Designing a minibinder against gas vesicle protein GvpL/GvpF

The target was gas vesicle protein GvpL/GvpF from Bacillales, with the sequence: MQISLAEAVALRSVISRRIQELINERSEIAVVSVPQGEKYEKPNRTVEALTAEMNEVRTHFRKLDIEMAKANIQHTFEWDQQPITIMEAIELAKQMRGELRDLKELAARKKQDYSPHYGDVVMVEYALYDPDLYREKAKKWERKVNRLSSLIEAQNHKVTFDFPPATFYLGE

The starting design was: SKKEKKKELKERLEELEDEAEELERKLQKLDRKKEELEEEYKKSGSEEIKREIRMVKLKMMEVVNDIGKVKPQIAKVKKALAAA

Predicted complex (target, then binder):
């Protein structure tokens, strides 16, 4: 089954949660507590069957992770007039969002600010940079981050690979 | 205090019920979107529509999982409130 990188991202989350569901179910059915001498109903599924399914689903997760990693390093697009892999672009976007947060914090400070004092001494906090300049820098940076994110999303839609286990989850 | 703890539990319950309602509404919206896309696919046979259906199915699975996390928490809080 051919799936896009966007479908793969969503499917990876589904598979991860399926693993946790199987862990929880195995734990729930592993033991039964009844009064001594009383009979009990056997679960419809066994610990062994759940373990086998869990191992299969874990294998699907690892294989999907590998195919996504391959796609992320094999496919490139143009950024700042140079080729960039999807993998590098994702990390760059993460770093740029962190910097955007930091730029917004710098922009929010005042050039001078008065703080609590000890006794009669008034303390003054001076910004050693221009907060208004950083407000403009944050605006430009945000537009650049949004453009990069849009390009990555476009690549996620275009890039496809074969992942036969996908039929197990999507029913195709 | 017992009164303060009971108030905290009631506030927590309201938050969880609101979250569950939001998730159920989201699931219903996604299910309607899926039905619309399935009807469109019958008409066109479009591979693009088929991919949209896949994405909606995957999103619905995620929402179902989220509901499965919230509902047990609601049950726990209700049990704690009954005991308080």
């Amino acid at each position: 089954m051919q799936i896009s990188l966007a479908e793969a991202v969503a499917l990876r989350s589904v598979i991860s949660r399926r693993i946790q569901e199987l862990i929880n179910e195995r734990s729930e059915i592993a033991v039964v507590s009844v009064p001594q001498g009383e009979k009990y109903e056997k679960p419809n599924r066994t610990v062994e069957a759940l373990t086998a399914e869990m191992n299969e689903v874990r294998t699907h997760f690892r294989k999907l992770d590998i195919e996504m990693a391959k796609a992320n390093i094999q496919h490139t697009f143009e950024w700042d007039q140079q080729p960039i892999t999807i993998m590098e672009a994702i990390e760059l976007a993460k770093q740029m969002r962190g910097e955007l947060r930091d730029l917004k914090e710098l922009a929010a400070r005042k050039k001078q600010d008065y703080s609590p004092h000890y006794g009669d001494v008034v303390m003054v906090e001076y910004a050693l940079y221009d907060p208004d300049l950083y407000r403009e820098k944050a605006k430009k940076w945000e537009r650049k981050v949004n453009r990069l994110s849009s390009l990555i999303e476009a690549q996620n839609h275009k890039v496809t690979f074969d992942f036969p286990p996908a039929t197990f989850y999507l029913g195709e | 205090s017992k009164k303060e703890k009971k108030k905290e539990l009631k506030e927590r319950l309201e938050e969880l019920e609101d979250e569950a309602e939001e998730l159920e509404r989201k699931l219903q919206k996604l299910d309607r979107k899926k039905e619309e896309l399935e009807e469109e696919y019958k008409k066109s046979g479009s591979e693009e529509i088929k991919r949209e259906i896949r994405m909606v199915k995957l999103k619905m699975m995620e929402v179902v999982n989220d509901i499965g996390k919230v509902k047990p928490q609601i049950a726990k809080v209700k049990k704690a409130l009954a005991a308080a």

All structures and binding outcomes here are computer predictions, not measurements.

The first step combined p.Met55Trp and p.Glu62Tyr in the binder's second helix, where every later mutation also lay. The starting design had no reliable position on the target, so neither old residue had known partners. The net result was poorer predicted binding. The variant also failed to settle on the target, leaving no contacts to explain why two aromatic side chains fared worse. Both were discarded.

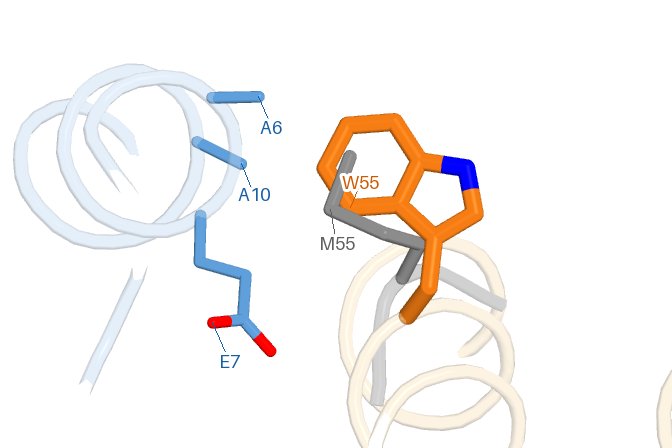
The p.Met55Trp site with target Ala6, Glu7 and Ala10, showing the old side chain in gray, the new one in orange and target residues in blue. These views use one predicted model apiece and draw its polar contacts as dashes; a bond that most other predictions lack is treated as absent in the text.

Next, p.Asn65Arg replaced a small amide, likewise without assignable contacts, with a long, positively charged side chain. Predicted binding strength was lower than for the working design, still the starting sequence. Placement remained uncertain, so repulsion from the target's Arg17 and Arg18 was only a possible explanation. Asn65 stayed.

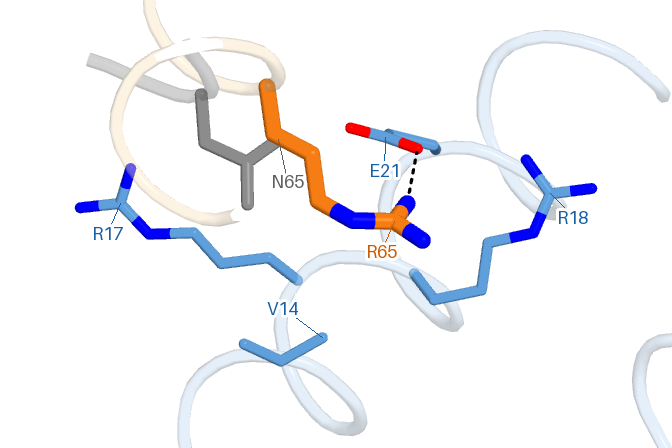
The p.Asn65Arg site with target Val14, Arg17, Arg18 and Glu21.

The mutation p.Met61Ser shortened another binder residue whose partners could not yet be assigned. Binding after this change was predicted to be reduced, and it was dropped. Again no dependable complex emerged. Serine offers far less nonpolar surface than methionine, which may have mattered, but there were no contacts to confirm it.

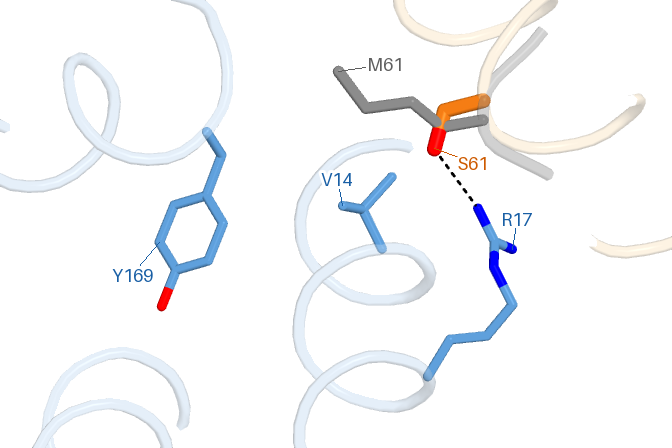
The p.Met61Ser site with target Val14, Arg17 and Tyr169.

The following step paired p.Glu62Ser with p.Pro72Gln, at positions that also lacked established contacts. The pair was predicted to enhance affinity and was carried into the working design. The binder now took a definite position, with Ser62 grazing the target's Arg17 and Gln72 grazing its Asn24. Such light contacts hardly explained the gain. Removing a proline may have steadied the helix, since proline cannot donate a backbone hydrogen bond, but the two mutations were not tested apart.

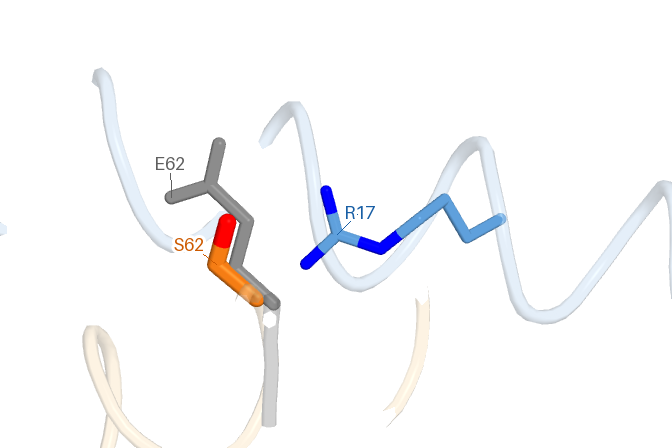
The p.Glu62Ser site with target Arg17.

Binder Leu58, which lay against the target's Glu7, Ala10, Leu11 and Leu170, was then changed by p.Leu58Asn. In the prediction this strongly disfavored binding, and the complex lost its defined arrangement. Asparagine is close to leucine in size, so the likely problem was polarity: an amide gives up its hydrogen bonds to water on burial, and this mostly nonpolar patch offered little in return. Leucine was retained.

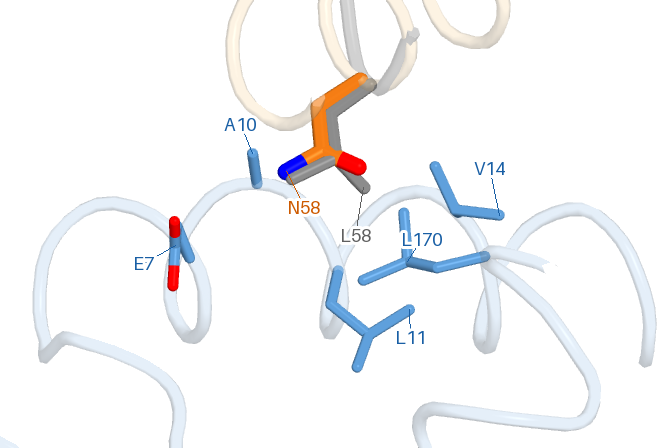
The p.Leu58Asn variant laid onto the earlier design's pose, with target Glu7, Ala10, Leu11, Val14 and Leu170.

With p.Asn65Leu, a hydrophobic side chain replaced the binder asparagine resting on target Arg17. The variant's predicted affinity was far higher than that of the working design, and it was adopted. Leu65 touched Val14 as well as Arg17. Elsewhere, binder Met61 met target Tyr169, binder Asp66 formed a salt bridge with Arg17, and binder Gln72 made a hydrogen bond to target Glu28. Leucine probably suited both the valine and the hydrocarbon stem of the arginine, without adding like charge as Arg65 had. It also favors a helix more than asparagine does, which may have helped seat its neighbors.

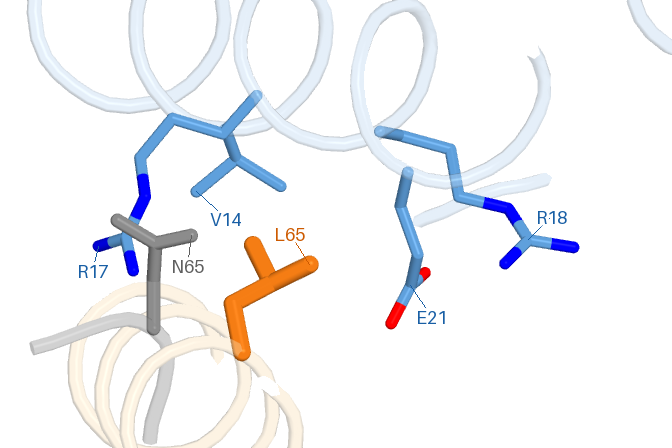
The p.Asn65Leu site with target Val14, Arg17, Arg18 and Glu21.

The mutation p.Lys79Arg exchanged one basic residue for another near the binder's C-terminus, where the lysine made no consistent contact. On balance, predicted binding was essentially unaffected. Arginine found no steady partner either, presumably because the position lay outside the interface. The hydrogen bond from binder Gln72 to target Glu28 disappeared at no evident cost. The working design kept Lys79.

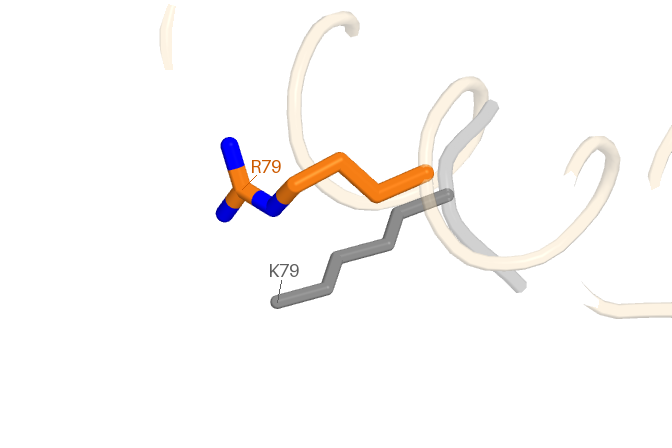
The p.Lys79Arg site, with no target residue near enough to be drawn.

Toward the other end of the helix, p.Arg51His altered a binder residue that only brushed target Glu7. Computed binding strength rose above that of the working design, and the mutation was kept. His51 packed against the target's Glu7 and His157 and made hydrogen bonds to both. Binder Met55 gained contact with Ala10, and Leu58 shifted from Glu7 toward Val14, while binder Arg54 stopped touching Met1 and Leu65 left Val14. The compact imidazole ring seemed to fit this polar site better than a long, flexible arginine, even without a full positive charge.

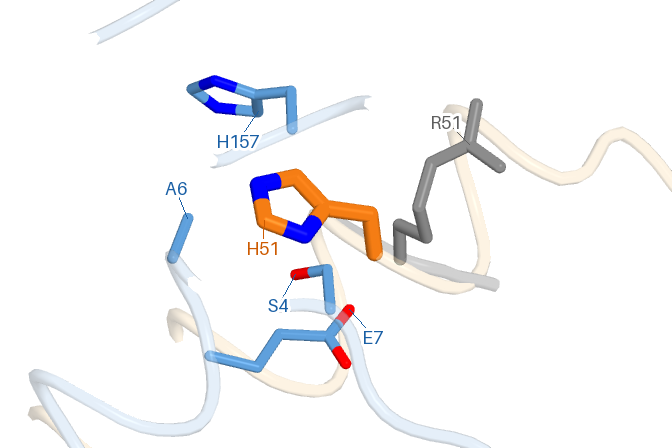
The p.Arg51His site with target Ser4, Ala6, Glu7 and His157.

The next mutation was p.Arg54Thr. Binder Arg54 had formed salt bridges with target Glu7 and Glu172, donated a hydrogen bond to the backbone of Gln2, and lain against Glu7 and Leu170. After the change, predicted binding was greatly reduced. Thr54 still touched Glu7 and Leu170 but made none of the polar links. Binder Leu58 regained Glu7, while His51 lost His157 and Met55 lost Ala10. Threonine apparently lacked the reach and charge to tie together residues from both ends of the target chain, and Arg54 remained.

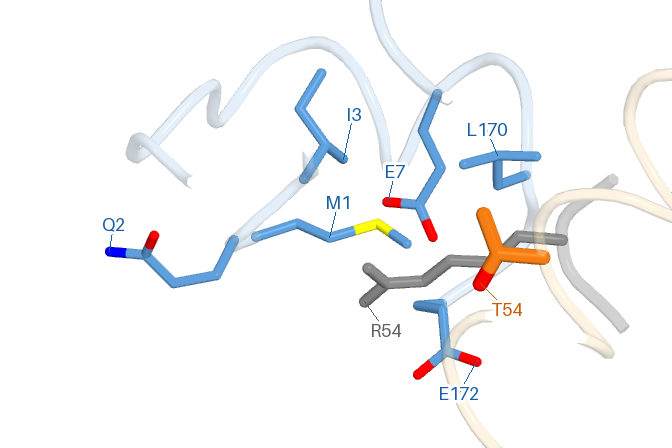
The p.Arg54Thr site with target Met1, Gln2, Ile3, Glu7, Leu170 and Glu172.

Position 58 was revisited with p.Leu58Tyr, when the leucine was nestled among the target's Ala10, Leu11, Val14 and Leu170. The model marked this mutation as sharply lowering affinity, and it was rejected. The binder no longer had a trustworthy placement. A rigid ring tipped with a hydroxyl was probably too large for the space. Together with the asparagine result, this suggested a site selective for both size and nonpolar character.

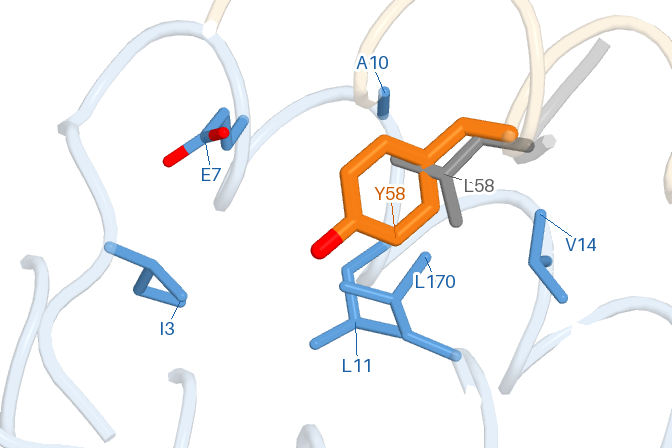
The p.Leu58Tyr site with target Ile3, Glu7, Ala10, Leu11, Val14 and Leu170.

One step then introduced p.Lys69Met and p.Ala75Arg, replacing binder residues that had no lasting contact with the target. Together they had a roughly neutral influence on predicted binding and were not carried forward. Arg75 reached target Glu28 to form a salt bridge, and Met69 lightly touched Arg17, but binder Lys57 lost its packing against Leu170. Gains and losses may have canceled, or the peripheral salt bridge may have been worth little.

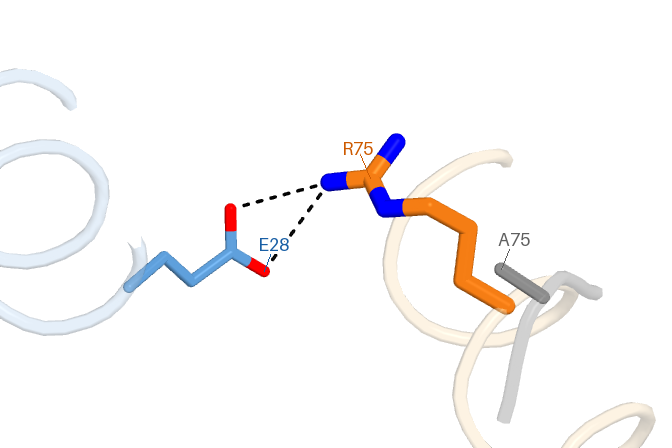
The p.Ala75Arg site with target Glu28.

The mutation p.Ala75Arg was tried again, this time with p.Met61Leu. Binder Ala75 had no steady partner, whereas Met61 sat against target Val14 and Tyr169. Predicted affinity was higher than for the working design, which took up both mutations. Leu61 kept the same partners and Arg75 again paired with Glu28, although binder Leu58 lost touch with Val14. The less flexible leucine may have filled the nonpolar site at a smaller entropic cost. Because neither mutation was tested alone, the gain belonged to the pair.

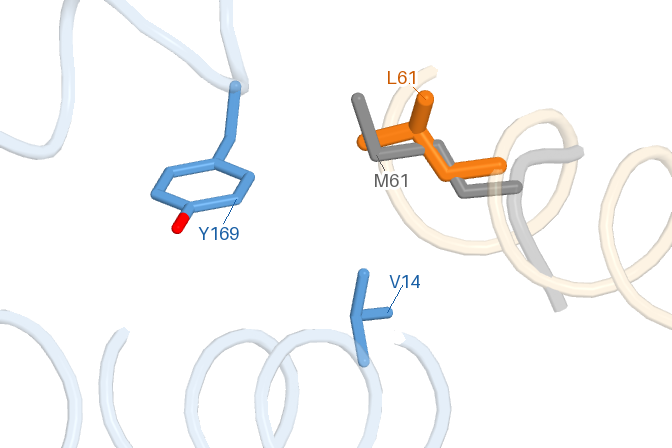
The p.Met61Leu site with target Val14 and Tyr169.

Another step joined p.Arg54Met with p.Ser62Trp. Binder Arg54 still engaged target Gln2, Glu7, Leu170 and Glu172, and Ser62 now made hydrogen bonds to Arg17, including through the backbone. The overall result was much poorer predicted binding, with no stable placement of the binder. Methionine preserved much of arginine's length but none of its charge, and tryptophan may have crowded Arg17. Either could have been responsible, and both were dropped.

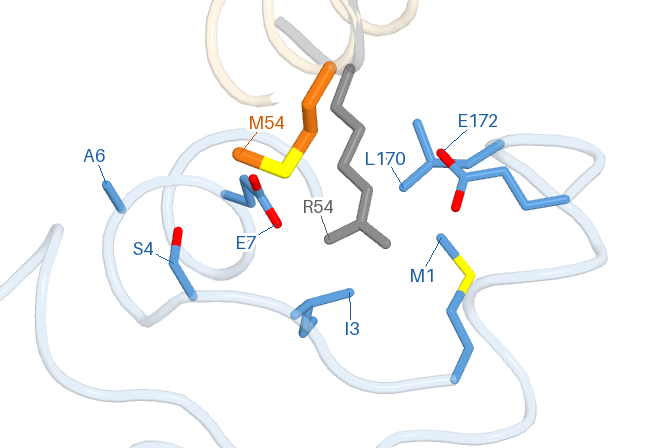
The p.Arg54Met variant laid onto the earlier design's pose, with target Met1, Ile3, Ser4, Ala6, Glu7, Leu170 and Glu172.

The single mutation p.Arg54Thr was then repeated with Leu61 and Arg75 present, replacing the same arginine and its links to target Gln2, Glu7, Leu170 and Glu172. Predicted binding strength fell below that of the working design, though less steeply than before. Thr54 touched only Glu7. Binder Leu58 picked up Glu7 and Leu65 traded Arg18 for Val14, while His51 lost its packing on His157 and Met55 left Ala10. The added packing evidently could not replace the arginine's polar network, so Arg54 was kept.

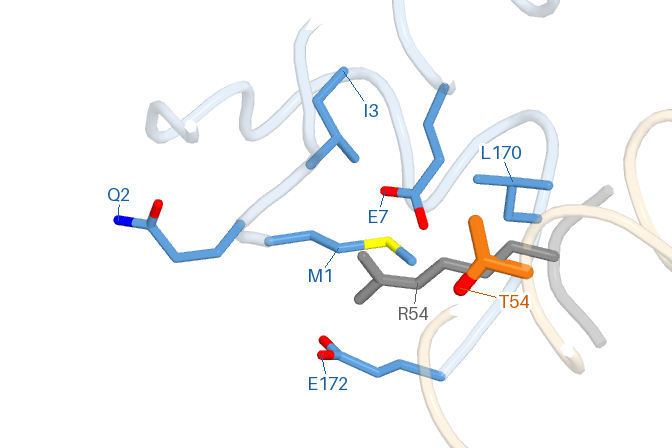
The repeated p.Arg54Thr mutation with target Met1, Gln2, Ile3, Glu7, Leu170 and Glu172.

The mutations p.Leu58Ile and p.Leu65Phe were made together. Binder Leu58 had rested on target Ala10, Leu11 and Leu170, and Leu65 on Arg17, Arg18 and Glu21. Modelled binding to the target was reduced, and neither was adopted. Both new residues kept those partners, Ile58 added Val14, and binder Gln72 packed against and hydrogen bonded to Glu28. The contacts therefore did not explain the decline. Isoleucine's branching near the backbone or phenylalanine's bulk may have made for a less comfortable fit.

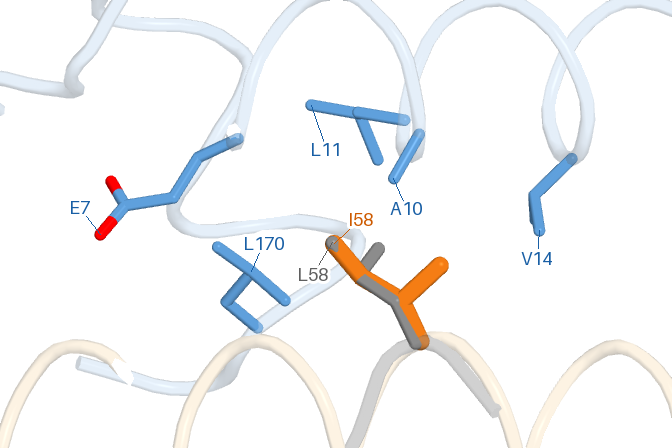
The p.Leu58Ile site with target Glu7, Ala10, Leu11, Val14 and Leu170.

The best design overall carried p.Arg51His, p.Met61Leu, p.Glu62Ser, p.Asn65Leu, p.Pro72Gln and p.Ala75Arg. It had a confidently modelled interface and was predicted to bind far better than the starting design.

Its sequence was: SKKEKKKELKERLEELEDEAEELERKLQKLDRKKEELEEEYKKSGSEEIKHEIRMVKLKMLSVVLDIGKVKQQIRKVKKALAAA

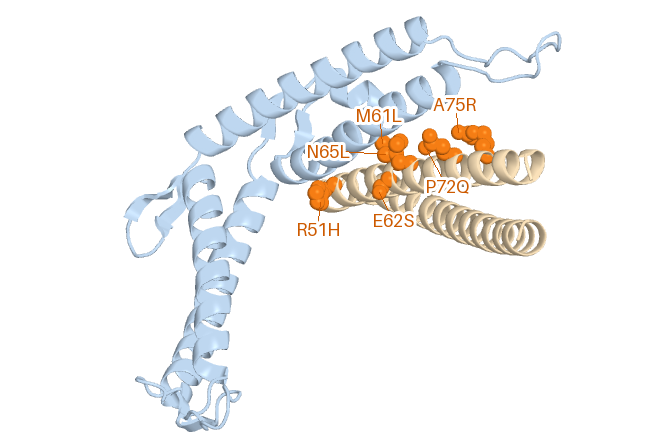
The whole final complex, with the target in pale blue, the binder in pale orange and side chains that differ from the start as orange spheres.

For this target, the predictions favored a helix with a nonpolar middle and polar anchors on either side. The middle comprised binder Leu58 against target Ala10, Leu11 and Leu170, Leu61 against Val14 and Tyr169, and Leu65 along Arg17, Arg18 and Glu21, with Met55 covering Glu7 and Ala10. On one side, the preferred residues were arginine at binder position 54, bridging target Glu7, Glu172 and the Gln2 backbone, and histidine at 51, beside Glu7 and His157, while binder Lys57 held the Leu170 backbone. On the other, binder Ser62 and Asp66 gave target Arg17 polar partners and Arg75 reached Glu28, although their separate contributions were not established.

The predictions argued against losing the long, charged side chain at binder position 54, placing a polar or bulky residue at 58, shrinking 61 to serine, or putting arginine at 65. With less certainty, since these changes came in pairs, they also disfavored aromatic residues at 55, 62 and 65, isoleucine at 58 and proline at 72.